# Shaping a minibinder for WD repeat-containing protein 82

Target sequence: MNSLTFKTKMQSNYFKNNRVSSCLICLLTDTIRYLSLHDNKYIRYFPGHSKRVVALSMSPVDDTFISGSLDKTIRLWDLRSPNCQGLMHLQGKPVCSFDPEGLIFAAGVNSEMVKLYDLRSFDKGPFATFKMQYDRTCEWTGLKFSNDGKLILISTNGSFIRLIDAFKGVVMHTFGGYANSKAVTLEASFTPDSQFIMIGSEDGKIHVWNGESGIKVAVLDGKHTGPITCLQFNPKFMTFASACSNMAFWLPTIDD

Starting binder: MRRFLEYRIVFPLSTGNVSPEILKLLAQDVFEELAEAESEEDQERILKEFIKEFRRLGGGSDDDSDASIERMAREIVNAIKAVRKELERR

Folding the sequences together gives this model.
């Protein structure tokens, strides 16, 4: 069982050489820990969940985050307080993610529906619920919004991922054609311009589709000898990093 | 419009014991700083700091001398520059 480690907002630009990096981790437990990487020291603990935490998402705009647990709840937290600021009961195991503006969040419930919540009124329940075609062969492992907020990418431990319209909840594309025989969590992401979807396959290749047309446009070979464990874009440019046991930076060719 | 053409691998580091989520955080940080870099000198400084932190967290190489870090950072800057020149020819 792998631990869950999720990034937090960078807290320091202090003298560049004294940069503080921190993260949230849960180590297969019901307690979320806020770790300073520079000090190798836990800054704070966030108790409250009664079963293992399986999802974390950090707000893009402030020091708040959400967590999802096998106890079938989502909790809202602030890094500065150990007390939960919000609690939401669900009917099943969640995955979750903030939208790019930090105003709403999505919850994937029991690998069968997506619910959208407004942070300012989440106690009134979801403002949208989208039911997906049921597939018992795999579980949802994550949700991501496109940077323009118009699309949601649903990742799974199967051999496909789904792109849905964030407003209408319709499935726009199901992307497959890569192997995931070990049913592991694979890295999937949008490009920063929200036009392409990428997934790292278990053999270390990166599959790329046009999000609008659904057509596969590339299979990239970064000379990785194992599953892609990191896929991270530059926020401004079409450059990205991928990793397994080795790391690669990518500088794509521009055609126009 | 439609990209994802050819690519270059510019970073020949072993990831070692760095977890995937910490690696994502480090990559995000270095890319944010590189996006704002005004000179190759700034790029080199940013990459040296990244390599130091990456090694401290369990990544990379047996050789952690300052000279090794400087050499690696310069090699990466030069590789990025060479790729940019090649891309401009297209």
């Amino acid at each position: 069982m792998n631990s869950l480690t999720f990034k937090t907002k960078m807290q320091s630009n202090y003298f560049k050489n004294n940069r503080v990096s921190s993260c949230l981790i849960c180590l297969l437990t019901d307690t979320i820990r806020y770790l300073s990487l520079h000090d190798n020291k836990y800054i704070r603990y966030f108790p409250g969940h009664s079963k293992r935490v399986v999802a974390l998402s950090m707000s893009p705009v402030d020091d708040t985050f959400i967590s999802g647990s096998l106890d079938k709840t989502i909790r809202l937290w602030d890094l500065r307080s150990p007390n939960c600021q919000g609690l939401m009961h669900l009917q099943g195991k969640p995955v979750c993610s903030f939208d790019p503006e930090g105003l709403i969040f999505a919850a994937g419930v029991n690998s069968e529906m997506v619910k959208l919540y407004d942070l300012r009124s989440f106690d009134k329940g979801p403002f949208a619920t989208f039911k997906m075609q049921y597939d018992r062969t795999c579980e949802w492992t994550g949700l991501k919004f496109s940077n323009d907020g118009k699309l949601i990418l649903i990742s799974t431990n199967g051999s496909f991922i789904r792109l849905i319209d964030a407003f209408k909840g319709v499935v726009m594309h199901t992307f497959g054609g890569y192997a995931n025989s070990k049913a592991v969590t694979l890295e999937a992401s949008f490009t920063p311009d929200s036009q392409f979807i990428m997934i790292g396959s278990e053999d270390g290749k990166i599959h790329v589709w046009n999000g609008e047309s659904g057509i596969k446009v590339a299979v990239l070979d970064g000379k990785h000898t194992g599953p892609i464990t990191c896929l991270q874009f530059n926020p401004k440019f079409m450059t990205f990093a991928s990793a397994c046991s080795n790391m690669a930076f990518w500088l794509p060719t521009i055609d126009d | 419009m439609r990209r994802f053409l050819e690519y270059r691998i510019v970073f020949p580091l072993s990831t070692g014991n760095v977890s995937p989520e910490i690696l994502k955080l480090l990559a995000q940080d270095v890319f944010e700083e590189l996006a704002e870099a005004e000179s190759e000198e700034d790029q080199e400084r940013i990459l040296k700091e990244f390599i130091k932190e990456f090694r401290r967290l369990g990544g990379g190489s047996d050789d952690d001398s300052d000279a090794s870090i400087e050499r690696m950072a310069r090699e990466i800057v030069n590789a990025i520059k060479a790729v940019r020149k090649e891309l401009e020819r297209r």

The site on WD repeat-containing protein 82 centres on the target strand from N246 to P252. The 90-residue binder lays its own strand alongside, while its first helix spans target T229, Q232 and F237. Every structure and binding effect here is computed, and none of these binders has been made or assayed.

Replacements are always in the binder, and the partners they contact are target residues.

## The strand and the first helix

Problem: In the starting binder, L13 forms a backbone hydrogen bond with M247, E21 touches T5, and A35 sits against K236 and F237. What do L13F, E21I and A35E do?

Solution: They bring a large predicted loss, and the start remains the working design. The variant cannot be placed reliably on the target, so contacts offer no explanation.

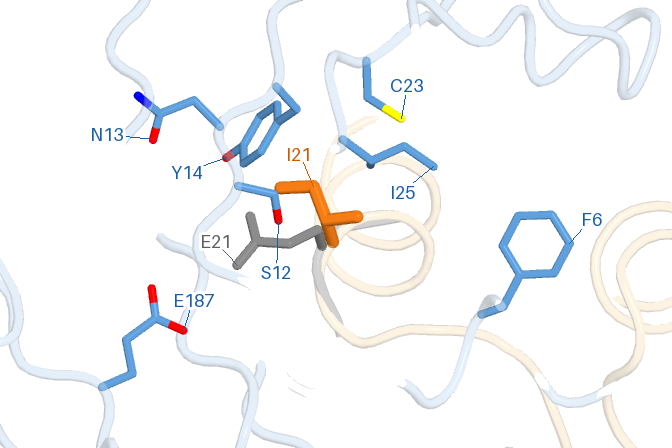
E21I is shown with target F6, C23 and I25, with the old side chain gray, the new one orange and target residues blue. Dashes in these pictures mark polar contacts in a single prediction; some don't hold up in repeat predictions, and the text doesn't count them.

Problem: Strand residue F11 rests on F249, while in the helices E32 grazes P235 and E49 forms a salt bridge with R19. How do F11L, E32N and E49A fare?

Solution: The ranking is essentially unchanged, and the variant is set aside. L11 only brushes the target strand, N32 still grazes P235, and the salt bridge disappears. Binder F50 now reaches F249, which may compensate.

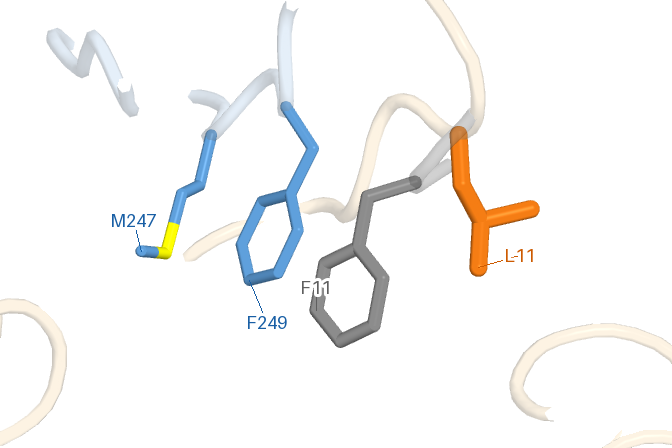
F11L is shown beside target M247 and F249.

Problem: L5 in the opening loop contacts T253 and D255. On the strand, Y7 meets L220 and W250, and P12 skims M247. What follows from L5F, Y7W and P12Q?

Solution: Predicted affinity increases, and this becomes the working design. F5 meets M238, P252 and I254, while W7 adds M238, F240, L251 and P252. Q12 hydrogen-bonds to the G222 backbone, and binder F11 gains backbone pairing with F249. Larger rings may fill the hydrophobic surface, and removing proline may ease strand pairing, but the effects are not separated.

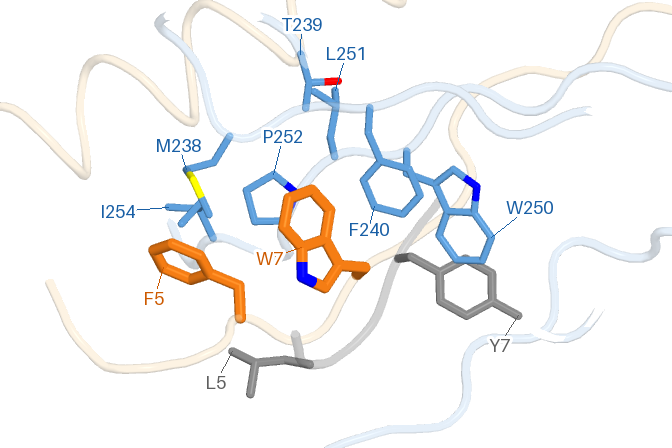
Y7W and L5F appear among target M238, F240, W250 and P252.

Problem: W7 now occupies that hydrophobic patch, and I80 in the third helix touches F237. What about W7Y with I80R?

Solution: The variant ranks lower and is dropped. Y7 hydrogen-bonds to the M238 backbone but loses L220, and R80 finds no stable partner. Binder F4 also loses hydrophobic contacts, some of which pass to binder F5. Either the smaller ring or the new charge could be responsible.

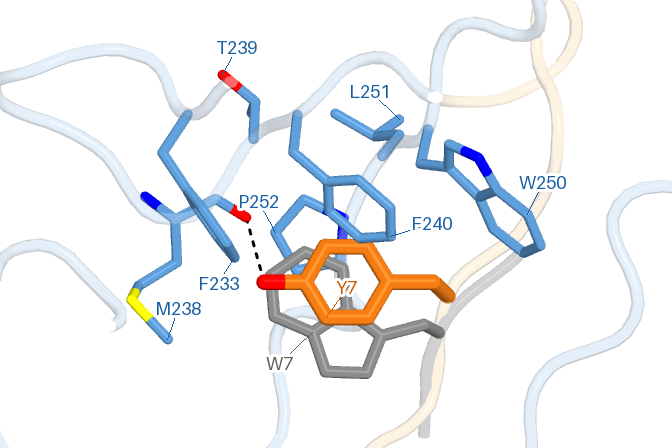
W7Y is shown with target M238, F240 and W250.

Problem: In the first helix, P20 touches T229 and L23 covers A243 and M247, while second-helix E53 grazes R19. What is the effect of P20N, L23A and E53S?

Solution: Predicted affinity decreases, so none is kept. N20 gains a hydrogen bond to T229, but A23 scarcely reaches M247 and S53 has no lasting contact. Losing leucine's hydrophobic bulk plausibly outweighs the new bond.

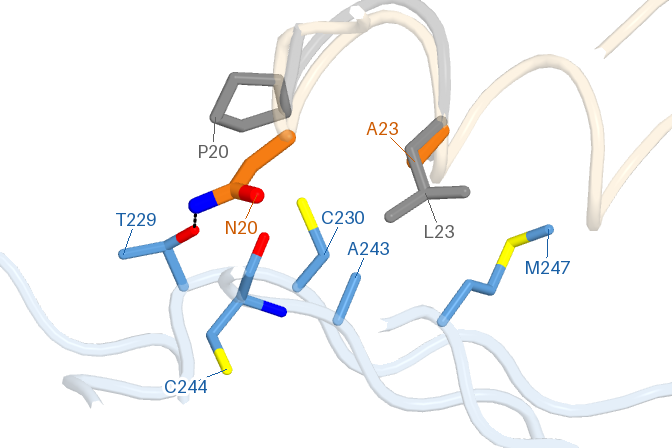
P20N and L23A appear near target T229, A243 and M247.

Problem: Strand residue V10 contacts F249 and L251. In the first helix, K24 forms a salt bridge with E187, and L25 touches F6, K7 and C23. How do V10A, K24R and L25A compare?

Solution: The variant outperforms the working design in silico and replaces it. A10 retains backbone pairing with F249, R24 keeps the salt bridge and adds a hydrogen bond to the T229 backbone, and A25 still meets K7 and C23. Binder D29 and E32 gain polar links to target S21 and K9. Arginine's extra donors and a closer fit around the alanines may both contribute.

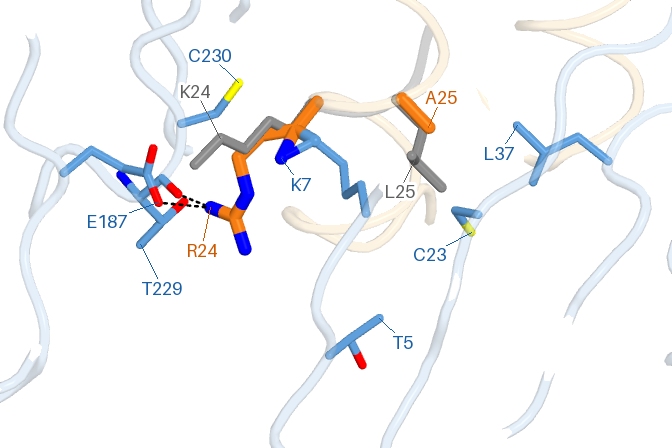
K24R and L25A are shown with target K7, C23, E187 and T229.

## The third helix, the strand and the opening loop

Problem: I76 in the third helix has no consistent target partner. What does I76Y do alone?

Solution: It gives a predicted gain and is carried forward. Y76 lies against L251 and hydrogen-bonds to T239, suggesting that tyrosine spans a gap isoleucine cannot. The gain comes despite lost hydrogen bonds at binder E6 and Q12.

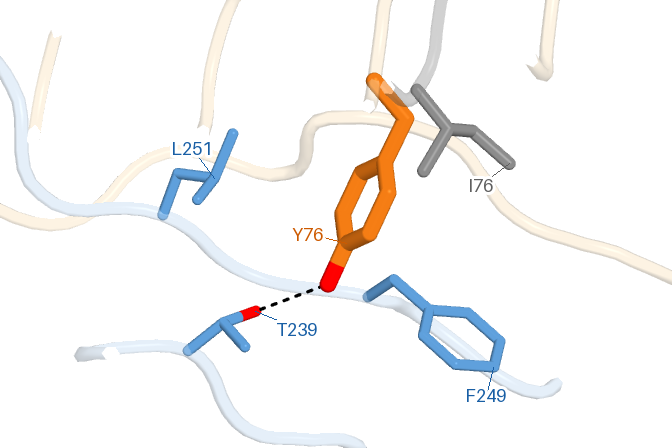
I76Y is shown near target T239, F249 and L251, with the old binder laid onto the new pose.

Problem: F11 meets F249 through both backbone and side chain. What happens with F11L by itself?

Solution: Predicted affinity holds about level, and F11 stays. Leucine preserves both interactions, so an aromatic ring seems unnecessary here.

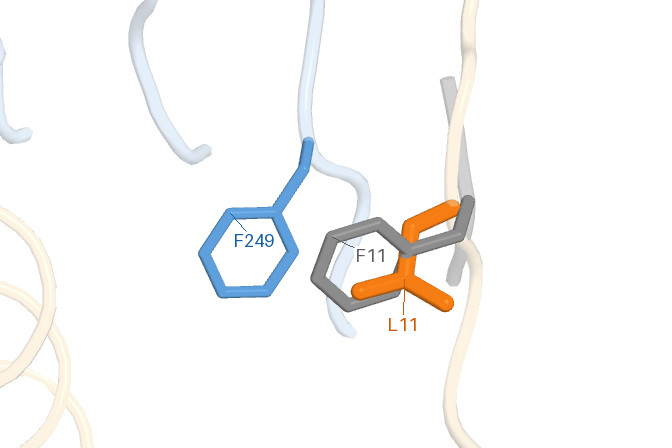
F11L appears beside target F249.

Problem: Loop residue F4 nestles among F196, M198, V208, V217 and A218, and first-helix I22 touches L37. Where do F4R and I22V lead?

Solution: The pair underperforms in silico and is discarded. V22 still reaches L37, but R4 leaves the hydrophobic patch and only skims T253 and D255. A charged side chain probably suits that patch poorly.

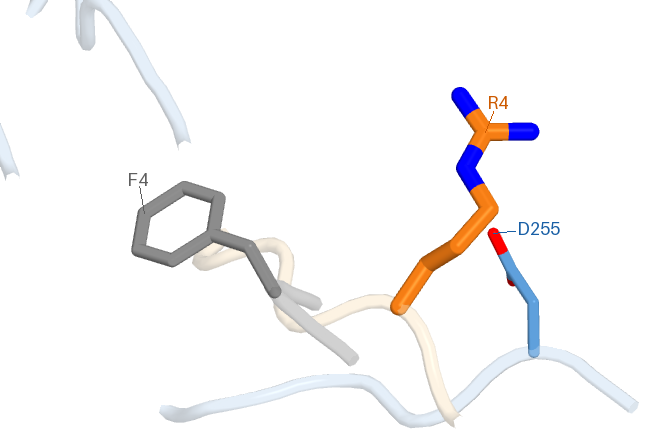
F4R is shown with target D255, with the old binder overlaid on the new pose.

## Polar contacts along the helices and strand

Problem: In the first helix, E21 hydrogen-bonds to S3 and touches T5, while E36 has no regular partner. Third-helix E86 meets I254. What comes of E21Q, E36L and E86Y?

Solution: The result is a predicted loss, so the working design stands. Q21 and Y86 keep the same partners and L36 gains none, leaving the loss unexplained by contacts.

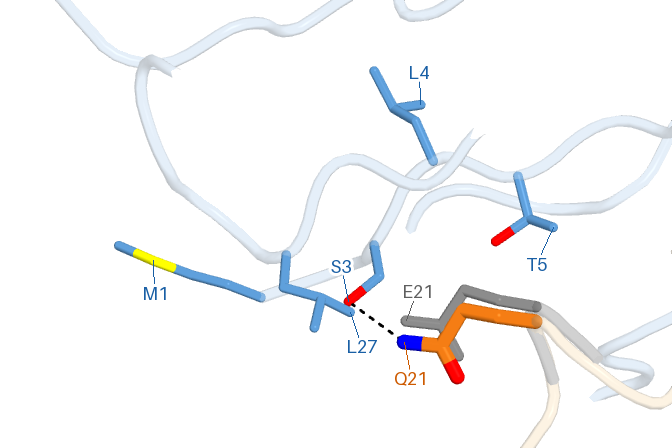
E21Q appears near target S3 and T5.

Problem: On the strand, R8 pairs with the L251 backbone, and Q12 hydrogen-bonds to N246 and touches A248. First-helix A35 contacts P235 and K236. How do R8K, Q12V and A35N perform?

Solution: The variant ranks far lower and is rejected. K8 keeps the pairing and N35 hydrogen-bonds to N234, but V12 touches N246 without bonding to it. The pose shifts, and binder T15 loses its packing against S245, N246 and M247. Disturbing this end of the strand may be costly.

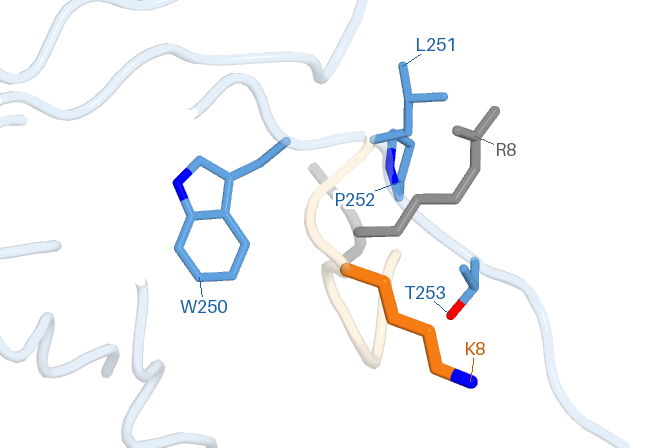
R8K is shown with target L251, P252 and T253.

Problem: Loop residue R2 touches Q195, with R8 and Q12 placed as before. What if R8K and Q12V come with R2G instead?

Solution: Predicted affinity again decreases sharply, and nothing is kept. G2 hardly reaches Q195, K8 stays paired, V12 lacks the N246 hydrogen bond, and binder W7 loses L220. Suspicion falls on the shared replacements, perhaps especially the nonpolar valine, though neither is tried alone.

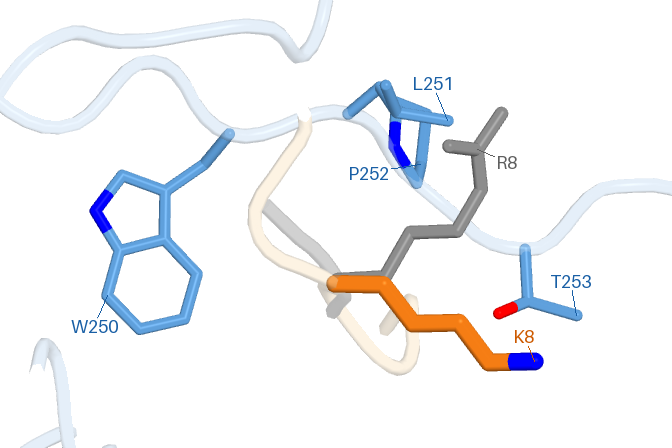
R8K appears alongside target W250, L251 and P252.

## The opening loop and the helix faces

Problem: Loop residue R3 brushes F196, E21 contacts S3 and T5, and A35 meets P235 and K236. What do R3Y, E21I and A35S change?

Solution: The variant ranks about level and is not adopted. Y3 grazes I254 and D255, I21 trades a hydrogen bond for packing against S3, T5 and I25, and S35 keeps its neighbours. Since E21I is tolerated here, L13F or A35E more likely explains the first variant's loss.

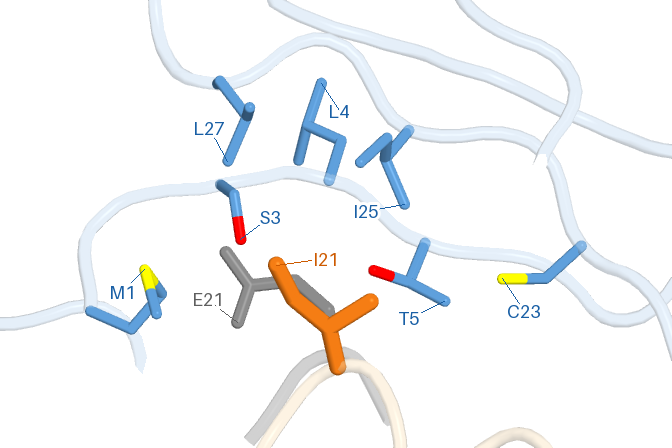
E21I is shown among target S3, T5 and I25.

Problem: F5 touches P252, R24 engages E187, T229 and C230, and second-helix R45 has no stable partner. How do F5L, R24Q and R45M rank?

Solution: There is no clear predicted change, so the working design stays. L5 retains P252, and M45 remains unengaged. Q24 gives up the salt bridge and hydrogen bond but lies against C230 and Q232, which may offset their loss.

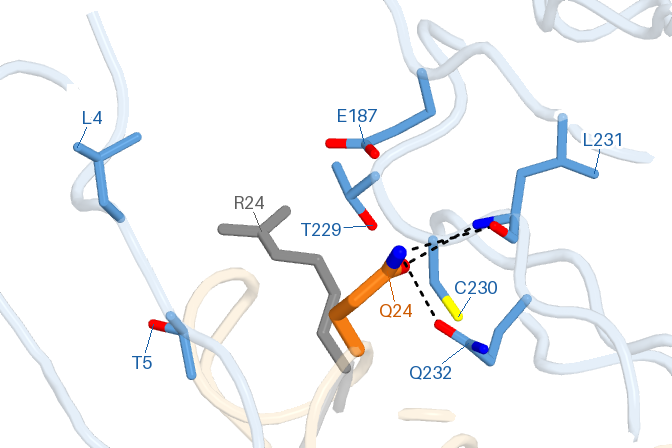
R24Q appears with target E187, T229, C230 and Q232.

Problem: R3 makes only glancing contact with F196, while I80 rests against F237 and L251. What results from R3L and I80Y?

Solution: The variant ranks higher, and both replacements are kept. L3 has no persistent contact, whereas Y80 retains both partners and adds T239. Broader coverage by the ring is the likelier cause, although R3L may contribute.

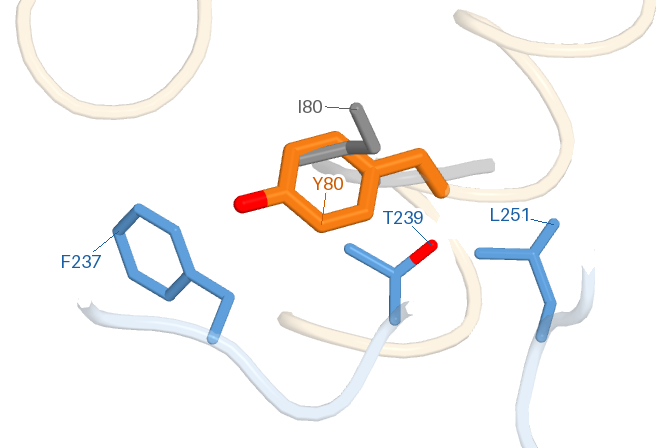
I80Y is shown with target F237, T239 and L251.

## The whole interface

This last variant is the best overall, ranking far above the start with a confidently predicted interface. It carries R3L, L5F, Y7W, A10 from V10A, P12Q, K24R, L25A, I76Y and I80Y.

Final binder: MRLFFEWRIAFQLSTGNVSPEILRALAQDVFEELAEAESEEDQERILKEFIKEFRRLGGGSDDDSDASIERMAREYVNAYKAVRKELERR

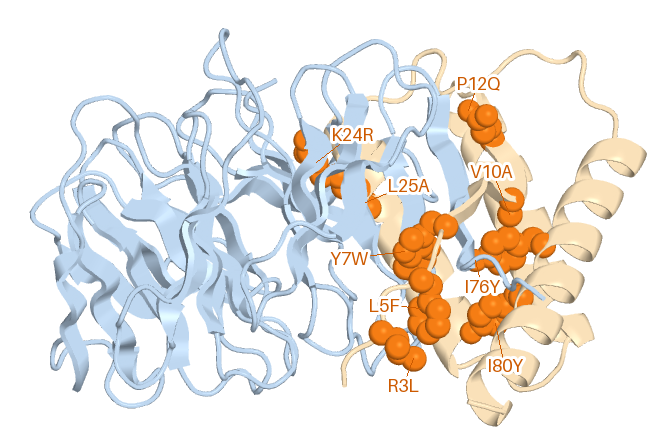
The final complex has the target in pale blue and the binder in pale orange, with side chains that differ from the start as orange spheres.

The predictions favor a binder strand that pairs with the target backbone from M247 to T253, flanked by hydrophobic side chains. On the binder, that means phenylalanine at 4, tryptophan at 7, leucine at 23, the unchanged F31, and tyrosines at 76 and 80 beside target L251. Only the gain from Y76 is isolated. The favored designs also combine R8 and a hydrogen-bonding Q12 with small residues at 10, 25 and 35. Binder position 11 accepts leucine, and 21 and 24 appear not to require a charge.

The predictions argue against arginine at binder positions 4 or 80, trimming L23, and combining R8K with Q12V, although each warning comes from variants with additional replacements.